Editing a nanobody against mouse FKBP7

The starting design is a 118-residue nanobody that sits against a patch of strands and adjoining loops on its target, the mouse peptidyl-prolyl cis-trans isomerase FKBP7. Every structure and effect described here is computed, and none has been confirmed by experiment.

Target sequence: QGQTKEESTEEVKIEVLHRPENCSKTSRKGDLLNAHYDGYLAKDGSKFYCSRTQDEGHPKWFVLGVGHVIKGLDIAMMDMCPGEKRKVIIPPSFAYGKEGYAEGKIPPNATLMFEIELYAVTKGPRSIETFKQIDTDNDRQLSKAEIELYLQKDFEKDANPRDKSYQKAVLEDIFKKNDHNGDGFISPKEYNVHQHDEL

Starting nanobody: EVQLVESGGGVVQPGRSLRLSCAASGFTIEFYFMHWVRQAPGKGLEWIGNINLLGDTSYNPSLKSLVTISRDDSTNTLYLQMNSLRAEDTAIYYCARSYSSRMSNAYWGKGTLVTVSS

Computed backbone of the complex, before any changes:
Amino acid sequence: QGQTKEESTEEVKIEVLHRPENCSKTSRKGDLLNAHYDGYLAKDGSKFYCSRTQDEGHPKWFVLGVGHVIKGLDIAMMDMCPGEKRKVIIPPSFAYGKEGYAEGKIPPNATLMFEIELYAVTKGPRSIETFKQIDTDNDRQLSKAEIELYLQKDFEKDANPRDKSYQKAVLEDIFKKNDHNGDGFISPKEYNVHQHDEL
Amino acid sequence: EVQLVESGGGVVQPGRSLRLSCAASGFTIEFYFMHWVRQAPGKGLEWIGNINLLGDTSYNPSLKSLVTISRDDSTNTLYLQMNSLRAEDTAIYYCARSYSSRMSNAYWGKGTLVTVSS
């Protein structure tokens, strides 16, 4: 009789192409990330996605680890420095699986490769600490005004100030992805992240 | 620094088998398309085949039954196994790295000479 064969666990594979030496912080779940990424089919290298051809070439903003991007990208962008570049291989189980994604030109059972360039890591609104910092009137909800002020303060720390149109687009995207009940606020329940890790 | 260093070439008798190696450094071969290409004296380049990010191989149909491409990710090394060698297999054999199944903007090794001689 043949030996029972245990299947390998599929994994996201990461090649670090460049990592800045002076890395004072790395991305964590709940952080707001600013990144460019380009997607390719691993089978033949054909390109199916390019963030640089969208939004007038601005890098994408999203919250890490909460499903704003496919699971493989959430995994691939953990512990990543601002300025870091990665090449990553994402199996279908962490991407679009057996179904694929026809609108995105991704066939069933496709392994994906992404090239990722991270521009910024900002404390996202997903921590209780960050929620409290944004919730300046202490009503336990995050309004657009509160998030806008937080983002404006964060943008002013960047060397490359953003125009109002770009800031508005980022704000609308955050609300589209996080205001699950459509009331124009983000509650702590909708903005739920883990508060502690044991060492 | 990216480097590709082919080895395993030399003089071999017809009918024998030979395995060529391509040691890669400065990058991880698993993340790229890796190719073998040869050039016989006085002839143009002939693509032998490649191995993609998934480990799937593709071959020049005229050579498919004679060659096998493999890689060892733990040693970062690409291999070309050639069987039943003939005089017409005399060539310089190159490994190359590319970003897709096509050879556009490929990075080439210096090659290793295989001479099949009775």

Residues are numbered sequentially along each chain, without an antibody numbering scheme. The binder's first recognition loop, CDR1, lies over the strands: T28 hydrogen-bonds to target E15, E30 forms a salt bridge with target K13, and Y32 leans on target K87. Between them, F31 spreads across target K13, I14, E15, K87, V88 and I89.

The target's loop from A42 to G45 meets binder F33, together with N52, L53 and L54 of CDR2 and S100 and S101 of CDR3. Each round edits the best design so far, called the template, and is judged against it.

1. Predicted binding to the target, given L54F+S100H, drops sharply. In the template, binder L54 rests against target A42, K43 and T111, and binder S100 against target G45. The variant has no reliable placement. Two rings may be too bulky for these sites, but their effects cannot be separated. The starting design remains the template.

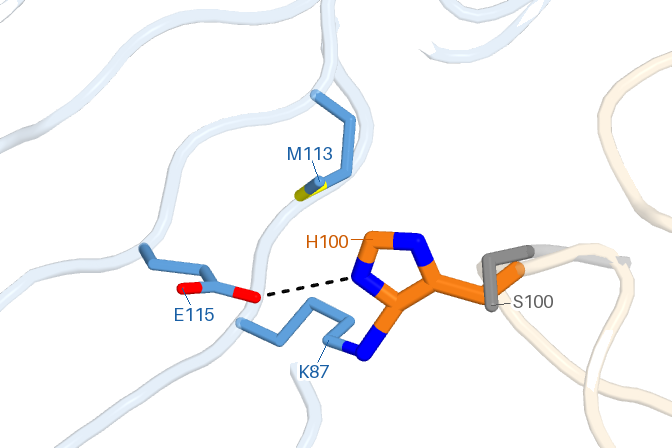
S100H near target K87, M113 and E115, with the old binder laid onto the new pose, the old side chain in gray, the new in orange and target residues in blue. These views use one predicted model apiece and draw its polar contacts as dashes; the text follows the consensus of the predictions, so the two can differ.

2. If we introduce Y99E+A106L, we can expect slightly tighter binding. Binder Y99 only grazes target G45 and K87, whereas E99 forms a salt bridge with K87. It also approaches the negative charge of target E115, which may limit the gain. Binder position 106 makes no lasting contact in either form, so the salt bridge is a plausible but unproven explanation. Both edits enter the template.

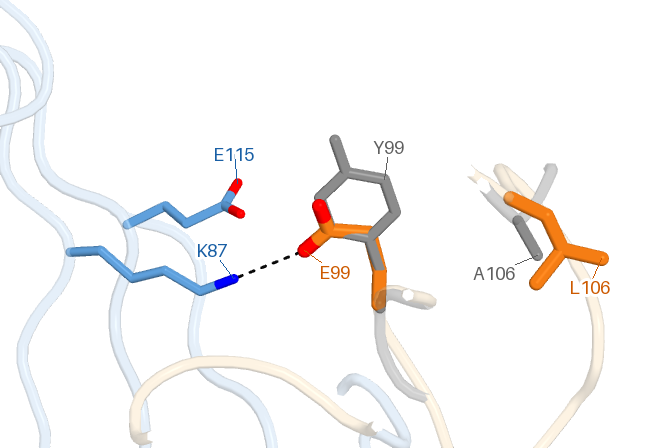
Y99E+A106L, with target K87 and E115.

3. In the presence of E30D+N52W, modelled binding appears greatly diminished. The first edit shortens the acid that reaches target K13. The second puts a large indole in place of a small amide hydrogen-bonded to the backbone of target K43. Either could spoil the fit, but the new pose is too uncertain to tell. Neither edit is kept.

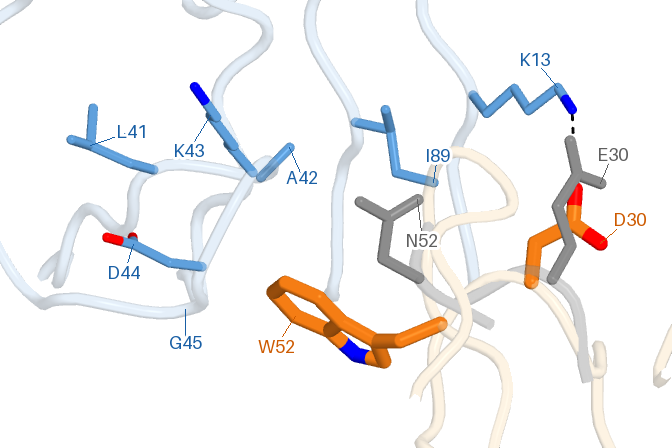
E30D+N52W, with target K13, I89 and the stretch from L41 to G45.

4. Predicted binding, given S101N, stays about level. Both residues lie against target D44 and share a backbone-to-backbone hydrogen bond with it, a link that needs no particular side chain. The serine's additional bond to the D44 backbone disappears, as does a bond from binder T28 to target E15, at little apparent cost. The template keeps S101.

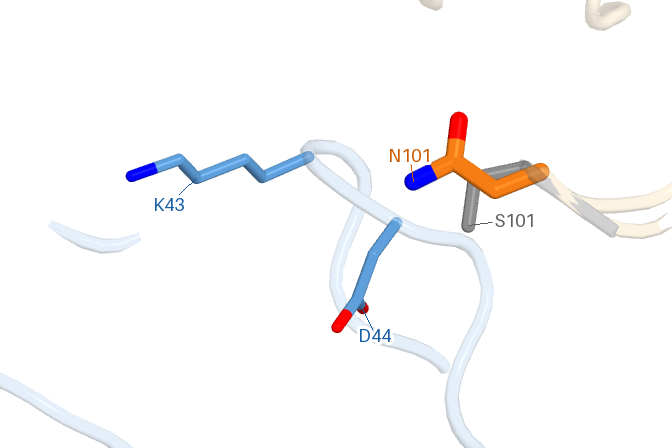
S101N beside target K43 and D44.

5. If we introduce T28H+L53F, the prediction is much looser binding. Binder T28 normally hydrogen-bonds to target E15, while binder L53 occupies a nonpolar patch formed by target A42, I89 and M113. Phenylalanine is nonpolar too but may be too large there. With no dependable pose, the histidine cannot be cleared either, and the template stands.

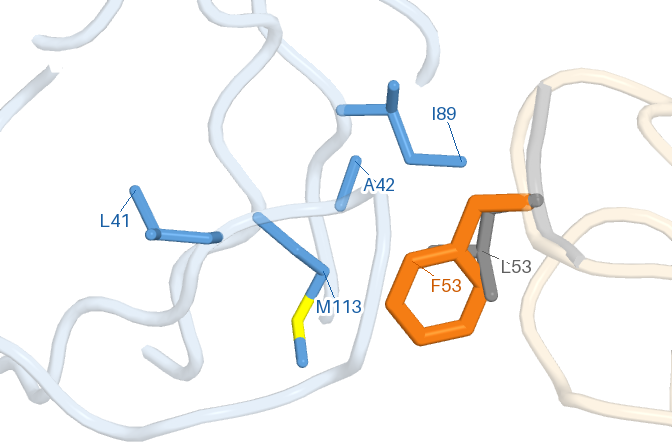
L53F among target L41, A42, I89 and M113.

6. In the presence of T28P+S101N, computed binding appears enhanced. Binder P28 gives up the threonine's hydrogen bonds to target E15 and simply rests against it. Binder Y32 now meets E15 too, E30 eases away from target K13, and N101 keeps the backbone bond to target D44. Since S101N alone is neutral in round 4, the gain points to proline, which may hold CDR1 in a suitable shape. Both edits are carried forward.

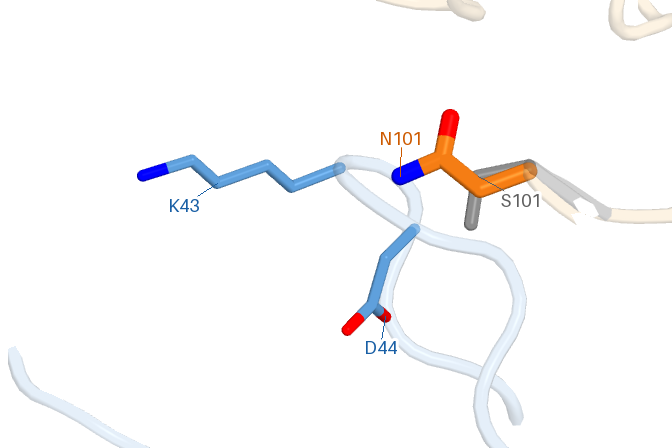
S101N, with target K43 and D44.

7. Predicted binding, given F31Q+N101H, falls steeply. In the template, binder F31 covers target I14 and I89 along with K13, E15 and K87, charged residues whose carbon stems can support a ring. Polar glutamine probably suits that surface poorly, although histidine may also disturb the contact with target D44. No credible pose emerges, and the pair is dropped.

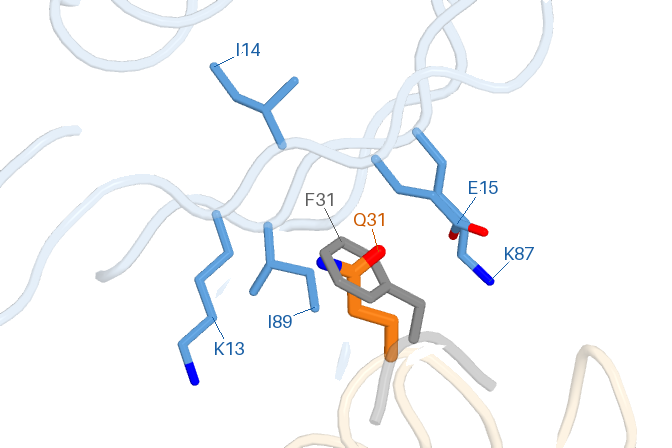
F31Q, with target K13, I14, E15, K87 and I89.

8. If we introduce F33S+L53V, we can expect much looser binding. Binder V53 still reaches target A42, I89 and M113, but S33 loses the phenylalanine's contacts with target K43, D44 and G45. Binder N52 also stops leaning on K43, and a new bond from binder N101 to that residue's backbone does not compensate. The missing ring is the likelier cause, though it is not tested alone. The template is unchanged.

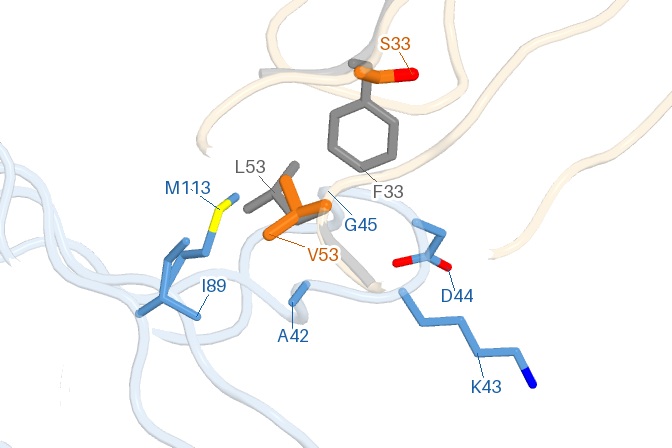
F33S+L53V, with target A42 to G45, I89 and M113.

9. In the presence of P28Y+N101G, modelled binding appears diminished. Binder Y28 touches target E15 and restores a backbone hydrogen bond to it, but G101 only brushes target D44 and G45. Binder F33 loses contact with target K43, and S100 with target G45. Removing proline and adding glycine both free the backbone, which may loosen the two loops. Neither edit is kept.

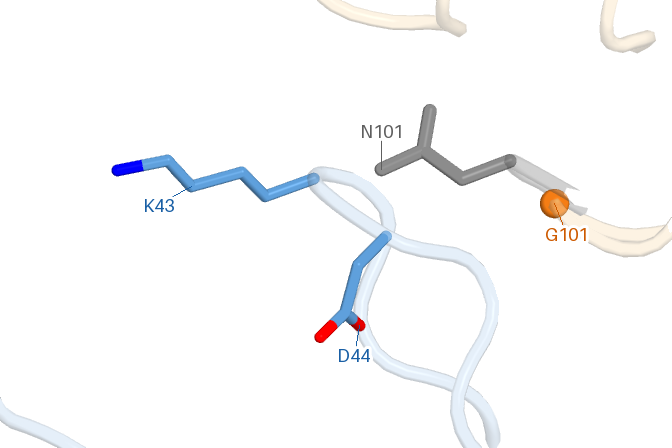
N101G beside target K43 and D44.

10. Predicted binding, given F31W+F33E, drops a long way. Tryptophan enlarges the ring that lies over the target's strands, while glutamate replaces the ring beside target D44 with a like charge. Crowding and repulsion are both plausible, but the variant's placement is too doubtful to confirm either. Both phenylalanines stay.

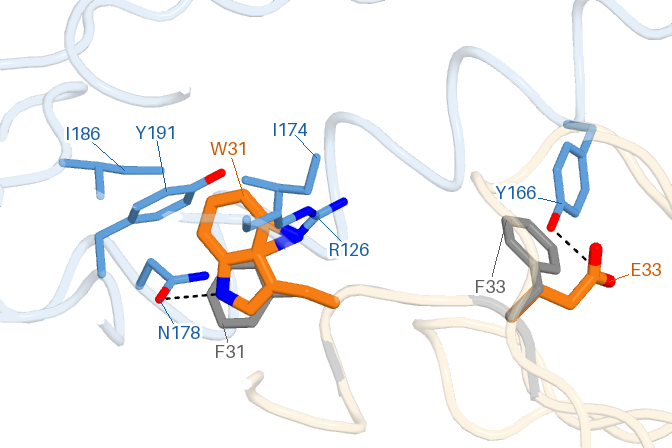
F31W+F33E, with the old binder laid onto the new pose near target R126, Y166, I174, N178, I186 and Y191.

11. If we introduce P28R+N101D, the computed result is looser binding. Binder R28 contacts target E15 and bonds to it through the backbone, but forms no salt bridge, and binder Y32 loses its hold on E15. Binder D101 keeps the backbone bond to target D44 while setting one acid beside another. Either the altered CDR1 or the added acid could be responsible. The template stands.

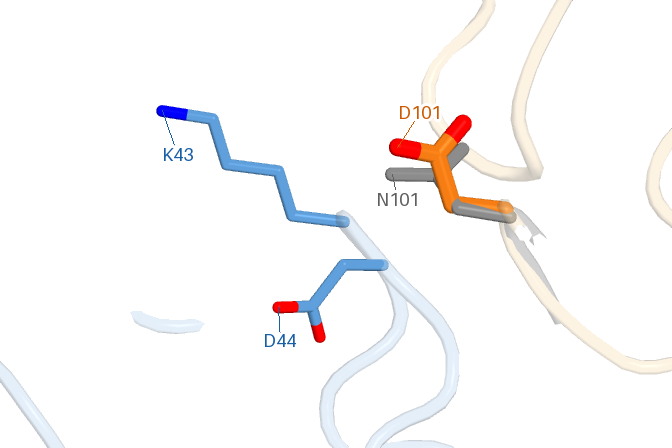
N101D beside target K43 and D44.

12. In the presence of N52Q+N101R, predicted binding appears greatly diminished. The template's two asparagines hydrogen-bond to the backbone of target K43 and D44, respectively. Both replacements are longer, so this close approach may lack room for them. That remains an inference, because the binder finds no convincing position. Both asparagines are retained.

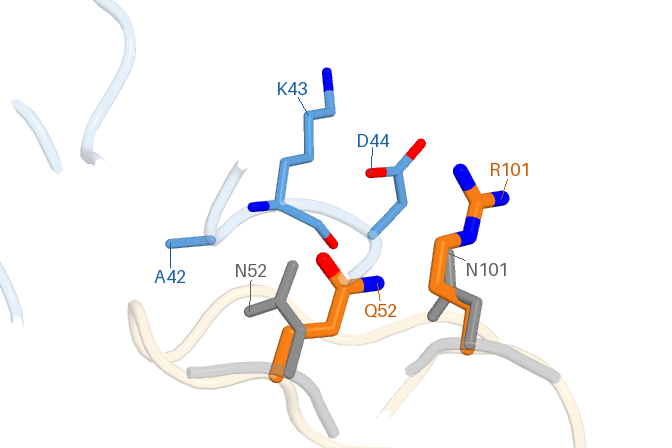
N52Q+N101R, with target A42, K43 and D44.

13. Modelled binding, given Y32W+L53W, drops sharply. Binder Y32 lies against target E15 and K87 and hydrogen-bonds to E15, and tryptophan lacks its hydroxyl. At binder position 53, an aromatic replacement again accompanies an unreliable pose, as in round 5. This suggests limited space near target A42, I89 and M113, though neither round isolates the position. The pair is discarded.

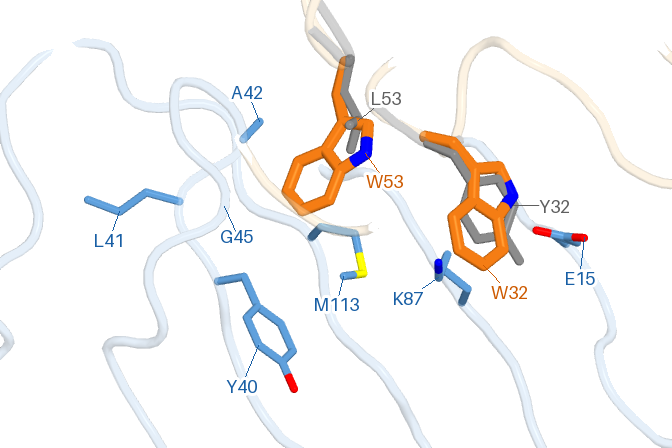
Y32W+L53W, with target residues including E15, A42, K87 and M113.

14. If we introduce Y32Q+N101Y, we can expect much looser binding. Binder Q32 loses target E15 and scarcely reaches K87, while Y101 touches target D44 without the backbone hydrogen bond. The losses spread: binder L53 leaves target I89, and binder E99 loses its salt bridge to K87. The edits seem to unsettle both sides of the interface, and neither is kept.

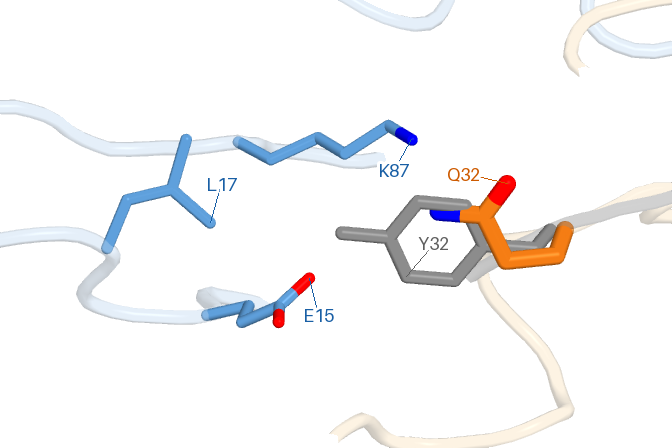
Y32Q, with target E15, L17 and K87.

15. In the presence of F31M+N101S, computed binding appears essentially unaffected. Binder M31 covers much the same surface as phenylalanine, exchanging target I14 for V88 and keeping the backbone bond to K87. A flexible nonpolar chain can apparently stand in for the ring. Binder S101 regains its extra bond to target D44, and binder I51 and G55 pick up contacts with target Q3, with no net benefit. The template is unchanged.

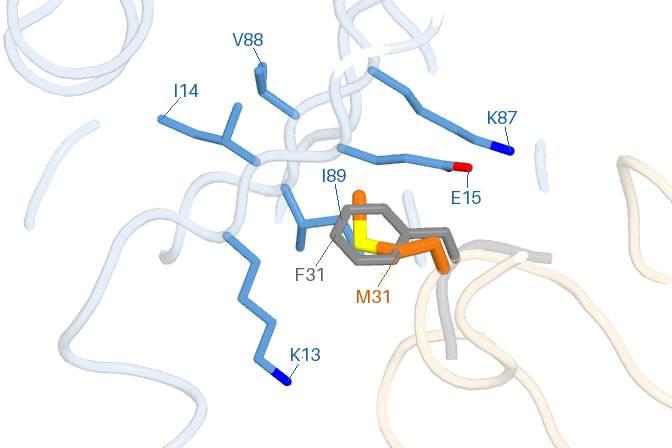
F31M, with target K13, I14, E15, K87, V88 and I89.

16. Predicted binding, given M103L+N105G, stays about level. Neither of these CDR3 positions has a persistent contact with the target before or after, which fits the result. Binder Y32 lies less closely against target E15, without an evident penalty. The edits are not adopted.

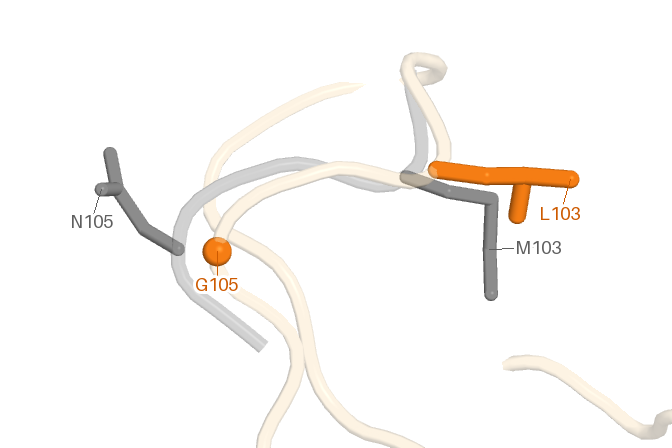
M103L+N105G, with no target residue close enough to draw.

17. If we introduce M103L+L106A, the prediction is slightly tighter binding. Binder position 106 returns to its original alanine, suggesting that leucine is not needed for the gain in round 2. Neither edited position engages the target steadily, so the contacts do not explain the improvement. Both edits enter the template.

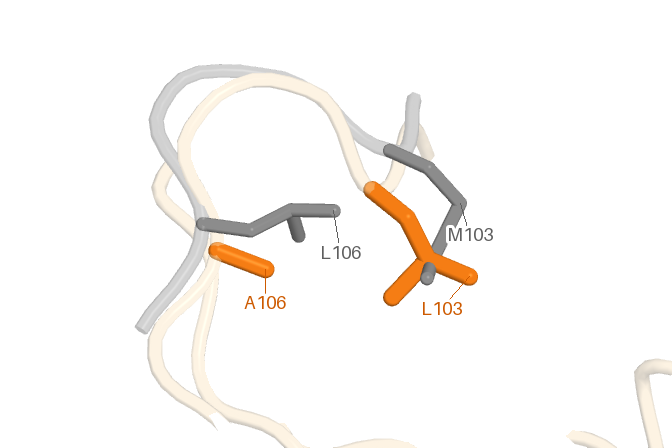
M103L+L106A, with no target residue close enough to draw.

18. In the presence of S98T, modelled binding appears slightly enhanced. Here the gain belongs to a single edit, yet neither serine nor threonine holds a contact with the target. The branched side chain might steady CDR3 next to binder E99, but the contacts offer no evidence for this. T98 is carried forward.

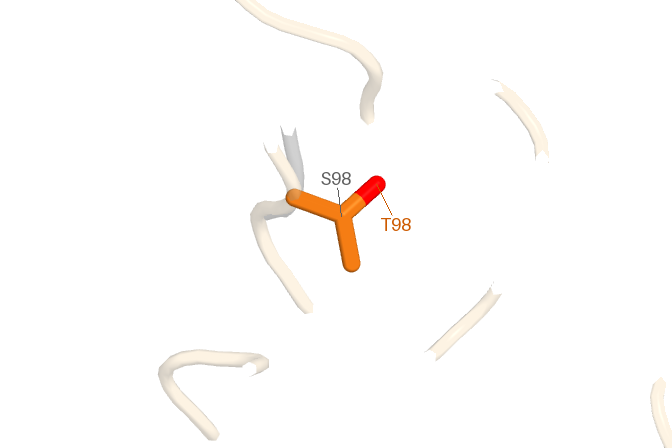
S98T, with no target residue close enough to draw.

19. Predicted binding, given E30S+L53V, stays about level. By now binder E30 only skims target K13 and I89, so there is little to lose, and S30 still brushes I89. Binder V53 keeps the leucine's contacts with target A42, I89 and M113. Its tolerance here strengthens the case that F33S causes the loss in round 8. The template stands.

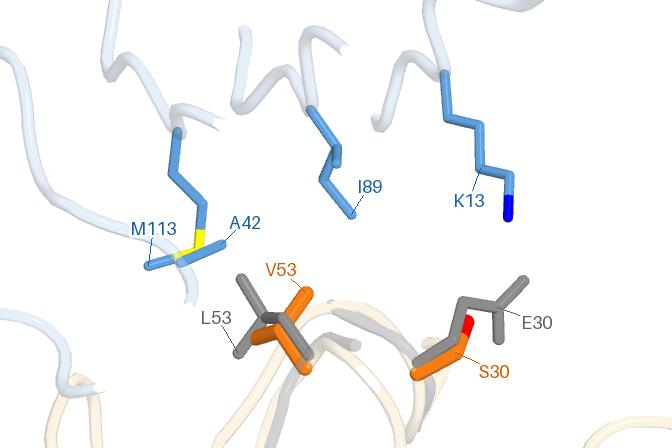
E30S+L53V, with target K13, A42, I89 and M113.

The best design overall is the template from round 18, which differs from the start by T28P+S98T+Y99E+S101N+M103L. It is predicted to bind far better than the starting design, and its interface is modelled with confidence.

Final nanobody: EVQLVESGGGVVQPGRSLRLSCAASGFPIEFYFMHWVRQAPGKGLEWIGNINLLGDTSYNPSLKSLVTISRDDSTNTLYLQMNSLRAEDTAIYYCARTESNRLSNAYWGKGTLVTVSS

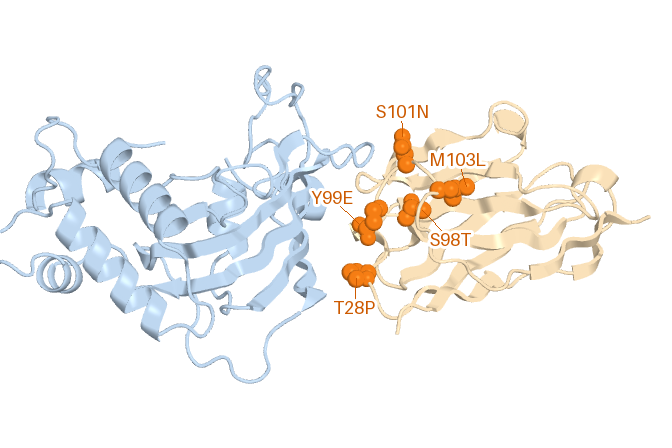
The whole final complex, with the target in pale blue, the binder in pale orange and the side chains that differ from the start as orange spheres.

Over the target's strands, the predictions favor a broad nonpolar side chain at binder position 31, either phenylalanine or methionine, and a tyrosine at 32 that reaches target E15 and K87. They favor proline at 28, even at the cost of hydrogen bonds. An acid at 99 can pair with target K87 and accompanies a slight gain, whereas the acid at 30 appears dispensable in the final setting.

Around the target's A42 to G45 loop, the favored binder has phenylalanine at 33, a compact hydrogen-bonding asparagine at 52, leucine or valine at 53, and leucine at 54. Serine at 100 lies against target G45, and serine or asparagine at 101 preserves the backbone bond to target D44.

What to avoid is less certain, because the evidence comes from paired edits. The predictions disfavor designs that put polar side chains in place of the rings at 31 to 33, tryptophan at 31 or 32, or extra bulk at 52 to 54. They also disfavor those with histidine at 100, or with glycine, an acid or a large residue at 101. Overall, they favor closely fitted nonpolar contacts backed by hydrogen bonds to the backbone of the target's loop.